Mutating a nanobody against a DUF2007 domain-containing protein

The target is a DUF2007 domain-containing protein from Acidobacteriota: MRRDPEEFGEEELELFYIAGRLQEAKKIEAILDGQGIDYAIQVEHYRAGVIFASVRAGAFFYALPAEAARSRETLKRLGYKVQEPLP

The starting nanobody, numbered sequentially along its chain: QVQLVETGGGLVQAGGSLRLSCAASGRTLSTSTTAWFRQAPGTEREFVALILISGRTKYADSVKGRFVISRDNDKNMAYLQMNSLKSEDTAIYYCGATKYRYSIISYHEGVYHYWGQGTQVTVSS

Predicted complex (target, then binder):
């Protein structure tokens, strides 16, 4: 379920997905809700590209580390390109 | 007004060490995630290290065991101790901080809202 970041208390949140479009973000929300995963979303502006870099808006998805790992596994199985943790 | 200022960059021979400093004003670093990123010409900013509100740290695999991030809460400073430097460490190093007052474990530059101007590190072989 979508939560405000403050509802996680002092816990550490981990980025696991970036949706570039509203419809994509809504699909991700539906998948995560169906898995019973608690997550937060923040809209961020970020630089994309190297040669012709541009500023883009994206929906950044966060969860507790264990839930972020579960979310990545589910989303990868469904063909989404997730934000991987560092090795 | 939030300001981050990096210092400590320079020219160093391979195998050498440098210590980077990040002085913050207008915001307390101990209440958010602070990170170091680096950028070589023609590349995207690359995550180097982060320190969480708790003091826990995470490192990119390419620097693990060689670099140490730390924070001095009384001075409102973050540091990056860089040891065993290699030519591939040559880059502009940036200090970044989130605007959020909760810890974020993120390796993506897009979650960091405050940035310094960067300090050049050049490692000669």
């Amino acid at each position: 379920m979508r939560r405000d970041p403050e509802e996680f208390g002092e816990e550490e949140l981990e980025l696991f997905y970036i949706a570039g479009r509203l419809q994509e973000a809504k699909k991700i929300e539906a998948i995560l809700d169906g898995q019973g995963i608690d997550y937060a979303i923040q809209v961020e502006h970020y630089r994309a590209g190297v040669i012709f870099a541009s500023v883009r808006a994206g929906a950044f998805f966060y969860a507790l580390p264990a839930e972020a790992a579960r979310s990545r596994e589910t989303l990868k199985r469904l063909g989404y390109k997730v934000q991987e943790p560092l090795p | 007004q939030v300001q981050l200022v990096e210092t400590g960059g320079g020219l160093v021979q391979a195998g050498g060490s440098l210590r980077l400093s990040c002085a913050a004003s207008g915001r307390t670093l101990s209440t958010s995630t602070t990170a170091w990123f680096r950028q070589a010409p023609g590349t995207e900013r690359e995550f180097v290290a982060l320190i969480l509100i708790s003091g826990r740290t995470k490192y990119a695999d390419s620097v693990k065991g060689r670099f140490v991030i730390s924070r001095d809460n009384d001075k409102n400073m973050a540091y990056l101790q860089m040891n065993s430097l290699k030519s591939e460490d040559t880059a502009i190093y940036y200090c970044g901080a989130t605007k959020y007052r909760y810890s974020i474990i993120s390796y993506h530059e897009g979650v960091y809202h405050y940035w310094g101007q960067g300090t050049q590190v050049t490692v000669s072989s």

All the structures and effects described here are computational predictions, assessed at the binding interface, and none has been measured.

1. Introduce S103→N and what you get is no real shift in predicted binding. S103, in the binder's CDR3, lies against target E12 and makes a main-chain hydrogen bond with target L13. Asparagine keeps both contacts and reaches far enough to hydrogen bond to the backbone of target E10, but binder S54 loses its hydrogen bond to E12. The gain and the loss may simply cancel. The starting sequence remains the template, the best design so far, on which the next mutant is built.

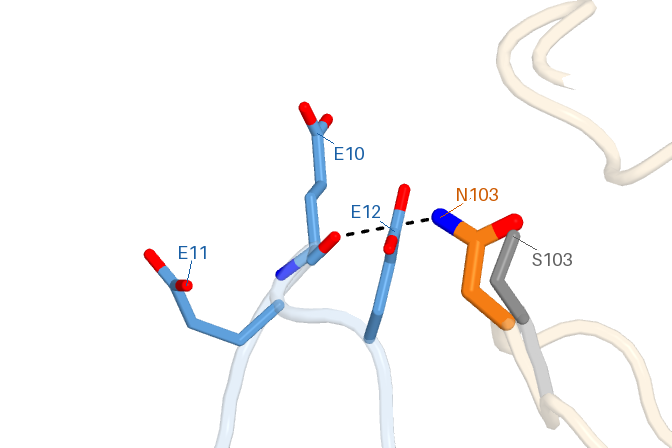
S103→N beside target E10, E11 and E12, with the old side chain in gray, the new one in orange and the target's residues in blue. In every panel, a dashed line is a polar contact in that particular model; the discussion ignores those that don't recur across predictions.

2. Adding V111→D to the binder should make binding no different. This CDR3 valine rests on the rings of target F60 and Y62. Aspartate still touches both and gains a hydrogen bond to Y62, while bringing its negative charge close to target E44. A plausible reading is that the repulsion uses up whatever the new bond provides. The template keeps V111.

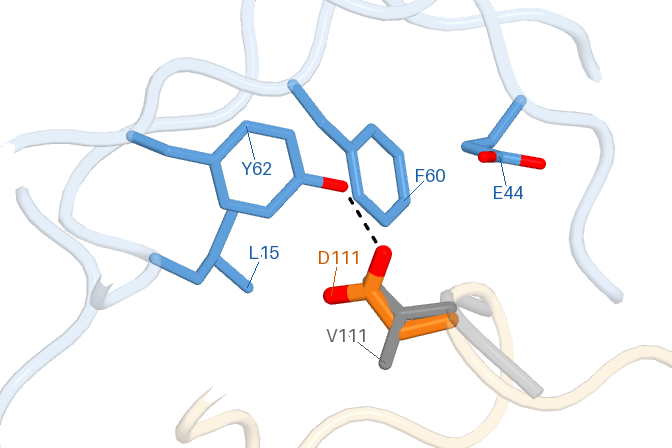
V111→D with target L15, E44, F60 and Y62.

3. The binder with H108→L is a weaker predicted hit than the template. H108, in CDR3, sits against a largely hydrophobic patch formed by target L15, I18, Y46 and F60. Leucine holds on to only L15 from that group and touches target Q83 instead. In the framework, binder K64 gains a hydrogen bond to the backbone of target P87, and binder E44 comes away from target V50. The flat imidazole seems to fit this patch in a way that a branched side chain cannot, even a more hydrophobic one. H108 stays.

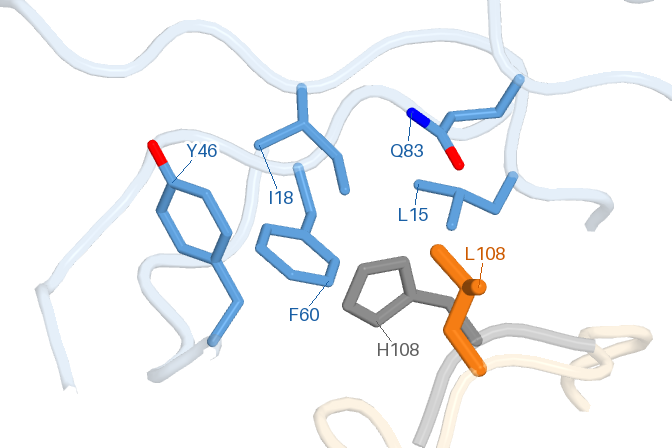
H108→L with target L15, I18, Y46, F60 and Q83.

4. Relative to the template, Y100→H seems to leave predicted complex formation unaffected. Y100, in CDR3, lies across target Q42 and E44 and hydrogen bonds to the glutamate. Histidine preserves that bond and the contact with Q42, although it no longer packs against E44, and binder Y102 loses its hydrogen bond to Q42. A smaller polar ring apparently does enough of the same job. With nothing gained, the template keeps tyrosine.

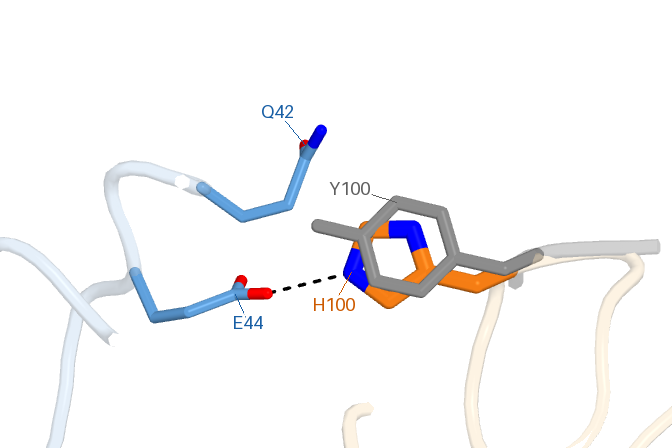
Y100→H with target Q42 and E44.

5. So, the K58→Y mutant versus the template: the mutant is predicted to bind tighter. K58, in CDR2, has no consistent contact with the target. Tyrosine settles against L86, in the target's C-terminal loop, and binder I105 now touches that leucine as well. Since binder F47 and Y107 already contact L86, the ring probably helps to enclose a hydrophobic side chain that a flexible, charged lysine left partly uncovered. This mutant becomes the template.

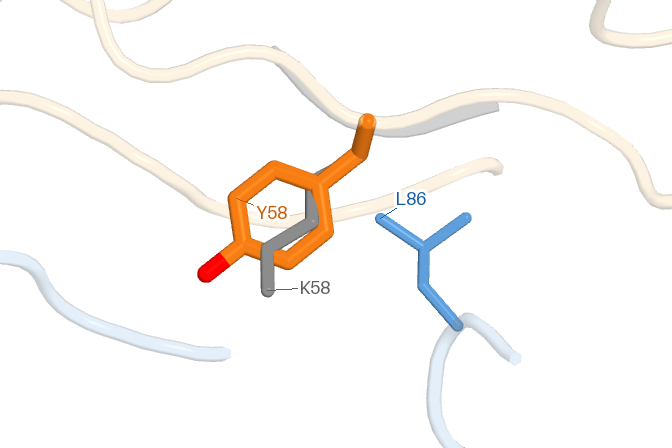
K58→Y with target L86.

6. In the presence of H113→R, predicted binding to the target appears diminished. H113, toward the end of CDR3, touches target E44 and hydrogen bonds to it. Arginine could in principle form a salt bridge there, but it makes no lasting contact with the target. Binder H108 gains contact with target F60, while binder Y102 loses its hydrogen bond to target Q42 and binder I105 its main-chain bond to target L15. The longer side chain seems poorly placed to reach E44 and may unsettle the rest of the loop. H113 is retained.

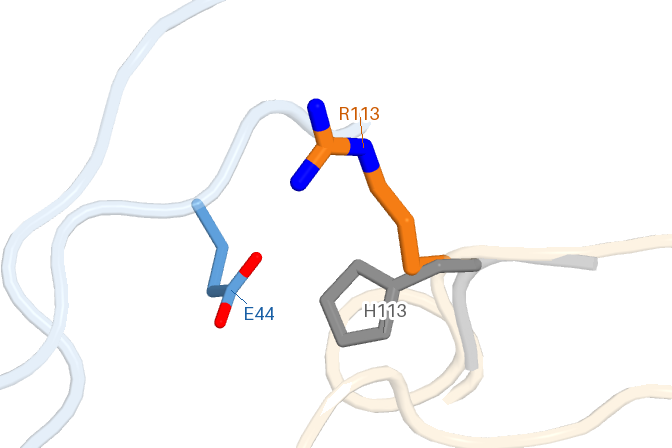
H113→R with target E44.

7. Introduce V111→S and what you get is an improvement in predicted binding. In the current template, the binder's valine packs against target F60. Serine gives that up and hydrogen bonds to target Y62. Aspartate also reached Y62, on the earlier template, without any net benefit. The comparison suggests that this bond pays off when it comes from a small, neutral group that puts no negative charge beside target E44. S111 joins Y58 in the template.

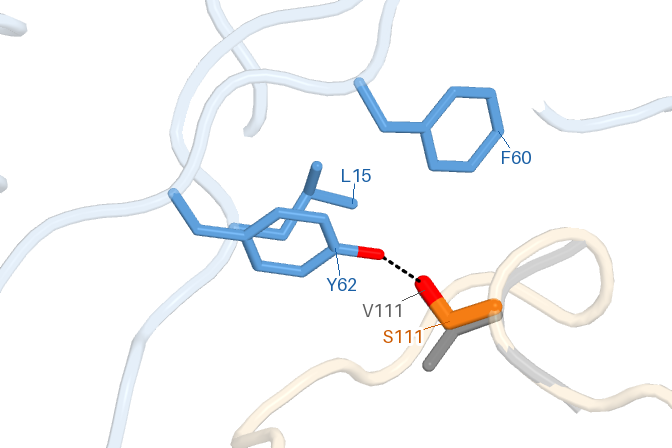
V111→S with target L15, F60 and Y62.

8. Adding G110→I to the binder should make binding much weaker. G110, in CDR3, only grazes target E44, H45, Y46 and F60, so it can look like a gap waiting to be filled. Isoleucine does pack against E44, Y46 and F60, but binder H108 loses contact with Y46 and binder I105 with target E12. I suspect that the β-branched side chain pushes the loop out of position, or disfavors a backbone conformation that glycine adopts easily. The template keeps G110.

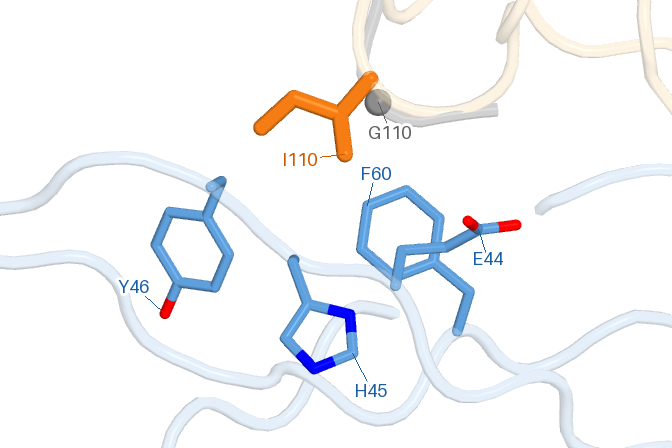
G110→I with target E44, H45, Y46 and F60.

9. The binder with Y100→K is a far weaker predicted hit than the template. The tyrosine's hydrogen bond to target E44 disappears, along with its packing on Q42 and E44, and lysine is left just brushing Q42. No salt bridge forms, despite the neighboring glutamate. Given that histidine was tolerated, this position probably needs a fairly rigid ring that covers the target's strand and holds a polar group in place. Y100 stays.

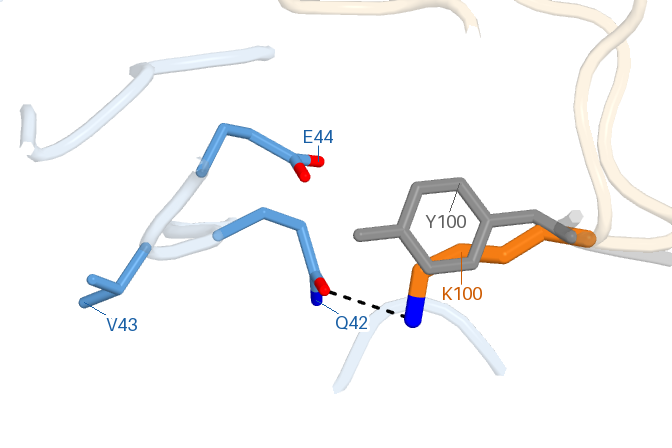
Y100→K with target Q42, V43 and E44.

10. Relative to the template, S111→R seems to strongly disfavor complex formation in the prediction. The binder's serine hydrogen bonds to target Y62, whereas the arginine mutant cannot be placed on the target with any confidence, so there are no reliable new contacts to interpret. Valine, aspartate and serine are all compact, and arginine may just be too large for the space beside target F60 and Y62. The template keeps S111.

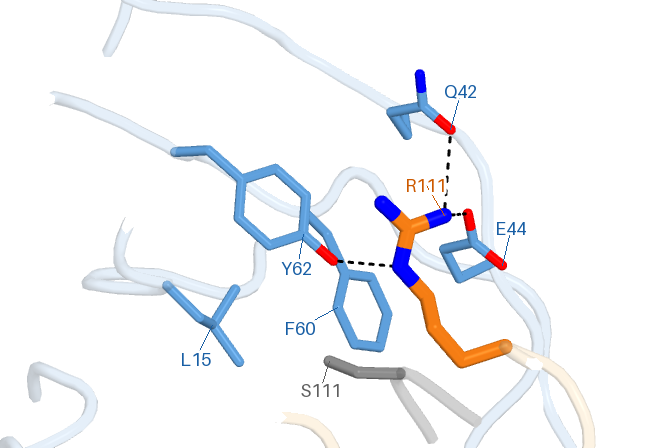
S111→R with target L15, Q42, E44, F60 and Y62.

11. So, the L52→S mutant versus the template: they are predicted to bind about the same. L52, in CDR2, leans against target E12, and serine replaces that packing with a hydrogen bond to the same residue. Binder Y58 also gains a hydrogen bond to E12, and binder Y100 one to target Q42. The additional bonds bring no clear advantage, perhaps because these polar groups would be about as well satisfied by water. Leucine remains in the template.

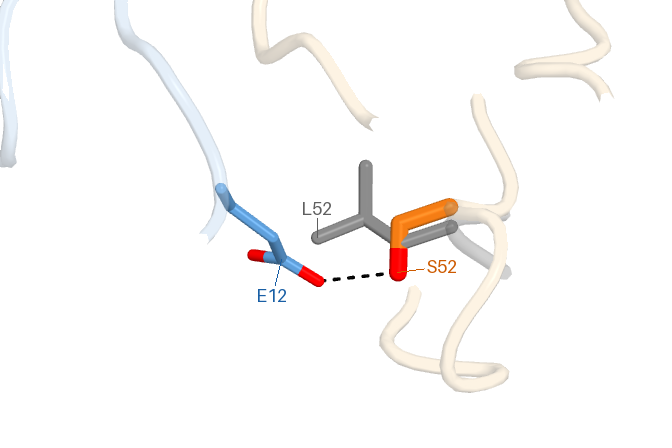
L52→S with target E12.

12. In the presence of L52→Y, predicted binding appears greatly diminished. Tyrosine packs against target E12 just as leucine does, so the contacts do not explain the drop. Because the smaller serine was tolerated, one possibility is that a large ring crowds the spot where binder S54, R56 and S103 gather around this glutamate. L52 stays.

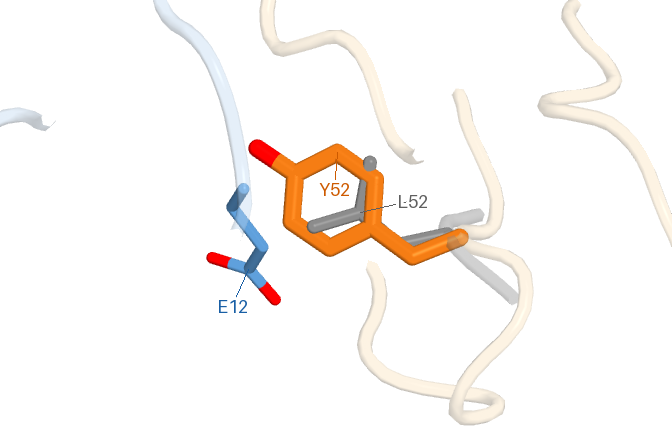
L52→Y with target E12.

13. Introduce I105→Q and what you get is a steep decline in predicted binding. I105 is in the stretch of CDR3 that runs alongside the target's backbone, making main-chain hydrogen bonds to L13 and L15 while its side chain packs on E12 and E14. Glutamine keeps those bonds and the E14 contact but loses E12. The backbone pairing alone therefore looks insufficient. Isoleucine's nonpolar bulk probably shields it from water, and β-branching suits an extended chain. The mutation is not carried forward.

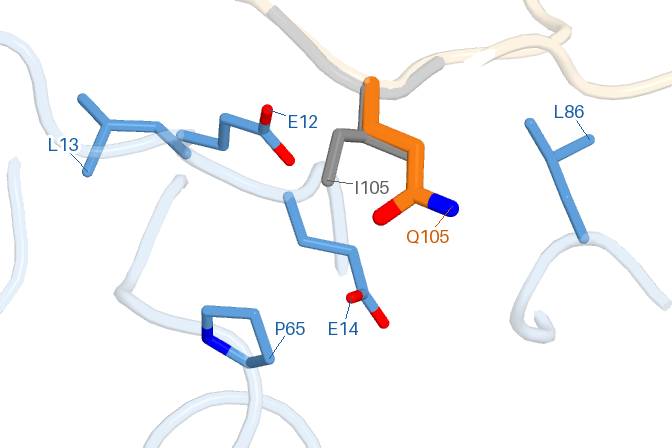
I105→Q with target E12, L13, E14, P65 and L86.

14. Adding Y107→W to the binder should make binding no different. Y107, in CDR3, lies against target P85 and L86, and tryptophan covers the same residues. Elsewhere, the binder's framework E44 picks up a contact with target G49. Either aromatic seems to supply the nonpolar face that this part of the target's tail accepts, with no evident reward for the larger ring. The template keeps tyrosine.

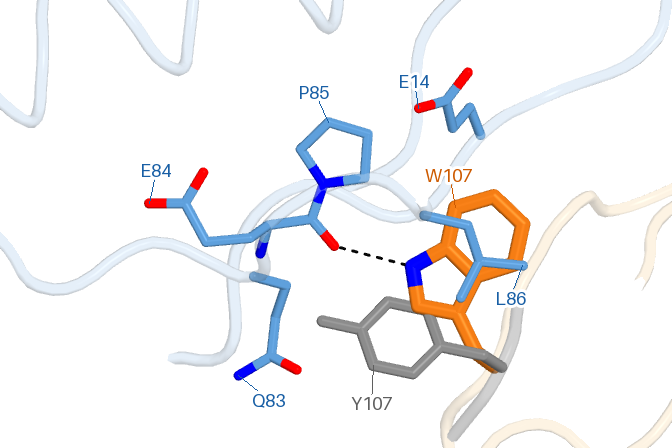
Y107→W with target E14, Q83, E84, P85 and L86.

15. The binder with G110→M is a weaker predicted hit than the template. Where glycine hardly meets the target, methionine packs against Y46 and F60, but binder H108 again loses its contact with Y46. The penalty is smaller than with isoleucine, perhaps because an unbranched, flexible chain is easier to accommodate. G110 is retained.

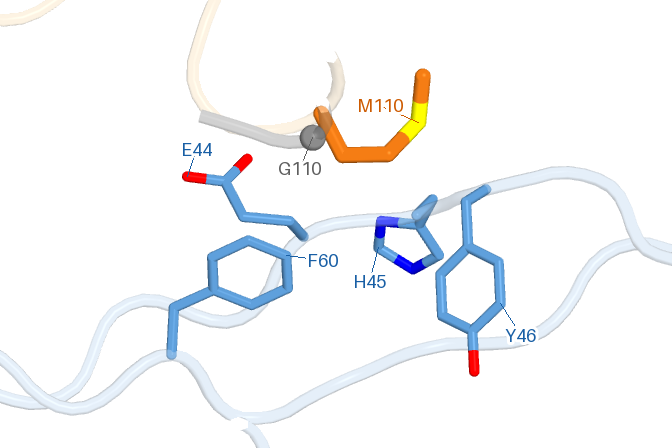
G110→M with target E44, H45, Y46 and F60.

16. Relative to the template, G110→S seems to disfavor predicted complex formation. Serine also makes contact with target Y46 and F60, this time with no loss seen elsewhere, so displacement of binder H108 cannot be the whole explanation at this position. With small, branched and flexible side chains all doing worse, the likelier common cause is that the loop needs glycine's backbone freedom or its very close approach to the target. Glycine stays.

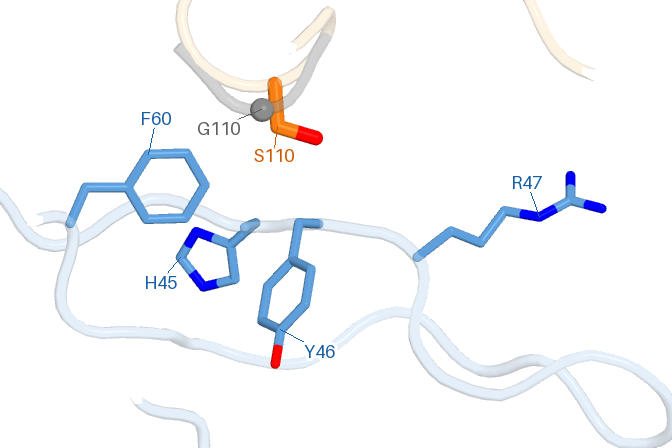
G110→S with target H45, Y46, R47 and F60.

17. So, the E109→L mutant versus the template: the mutant is expected to bind tighter. E109, in CDR3, makes only a glancing contact with target R47 and forms no salt bridge with it. Leucine packs against the ring of target Y46, and the binder's framework E44 gains contact with target G49. That framework contact also appeared with Y107→W, without benefit, so the leucine's own packing is the more likely source of the gain. It extends the coverage of the aromatic patch that binder H108 already touches. L109 goes into the template.

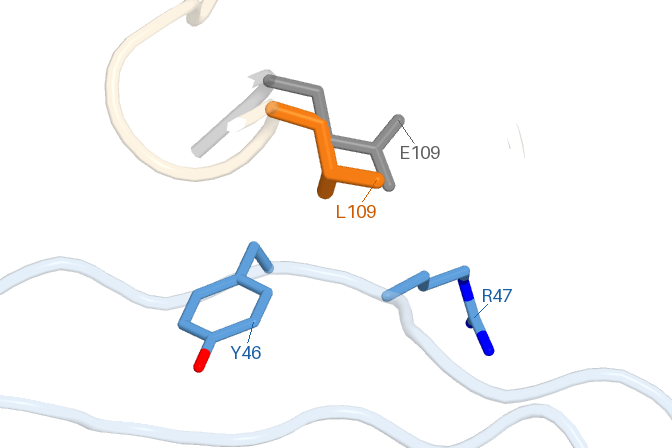
E109→L with target Y46 and R47.

18. In the presence of L50→K, predicted binding appears diminished. L50, in the binder's CDR2, is among the side chains surrounding target L86, and lysine fails to keep any regular contact with the target. This mirrors position 58, where replacing a lysine with a ring helped. Both results suggest that L86 is best met by nonpolar surface. The template keeps L50.

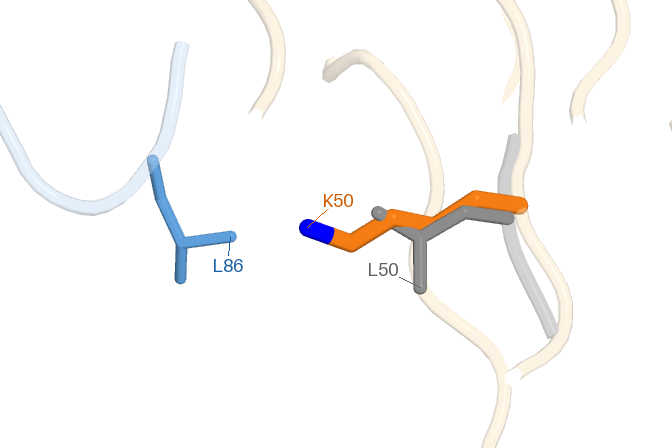
L50→K with target L86.

19. Introduce Y59→P and what you get is no appreciable shift in predicted binding. Y59, in CDR2, only skims target P87, and proline does the same. The position seems to contribute little to the interface, although such a drastic substitution could still matter for the nanobody's own folding. Tyrosine is kept.

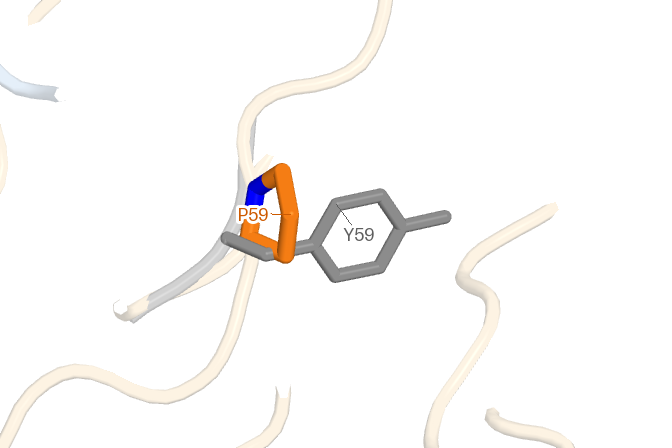
Y59→P, with no target residue close enough to be drawn.

The best design overall carries K58→Y + E109→L + V111→S. It is predicted to bind far better than the starting nanobody, and its interface is modelled with confidence.

Its sequence is: QVQLVETGGGLVQAGGSLRLSCAASGRTLSTSTTAWFRQAPGTEREFVALILISGRTYYADSVKGRFVISRDNDKNMAYLQMNSLKSEDTAIYYCGATKYRYSIISYHLGSYHYWGQGTQVTVSS

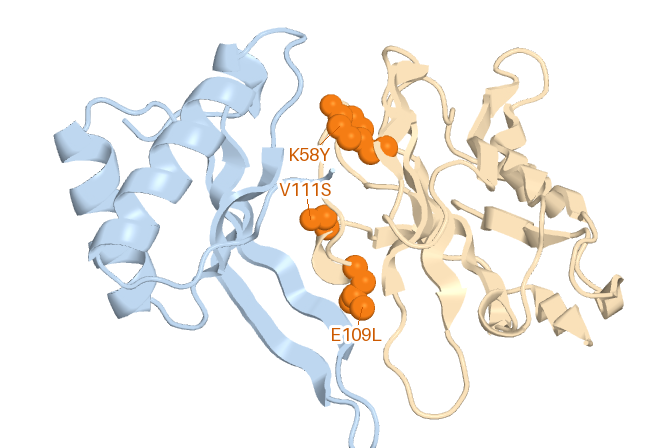
The whole final complex, with the target in pale blue, the binder in pale orange and the side chains that differ from the start as orange spheres.

The predictions favor a binder whose CDR3 pairs with the backbone of target L13 and L15 through positions 103 and 105, with the hydrophobic, β-branched I105 preferred over glutamine. Target L86 is best surrounded by nonpolar and aromatic side chains, supplied here by binder F47, L50, Y58, I105 and an aromatic at 107. The patch around target I18, Y46 and F60 favors histidine at binder 108, leucine at 109 and glycine at 110.

The polar contacts appear to depend on fit more than on charge. Target Q42 and E44 suit a hydrogen-bonding ring at binder 100, either tyrosine or histidine, supported by Y102 and H113. Target Y62 favors a small, neutral hydrogen-bonding partner at binder 111. Target E12 is held by binder S54 and R56, with leucine or serine acceptable beside them at 52.

The predictions argue against lysine at binder 50 or 58, a bulky ring at 52, and any of the side chains tried at 110. They also disfavor long basic residues at 100, 111 and 113, however inviting the target's nearby E44 may look.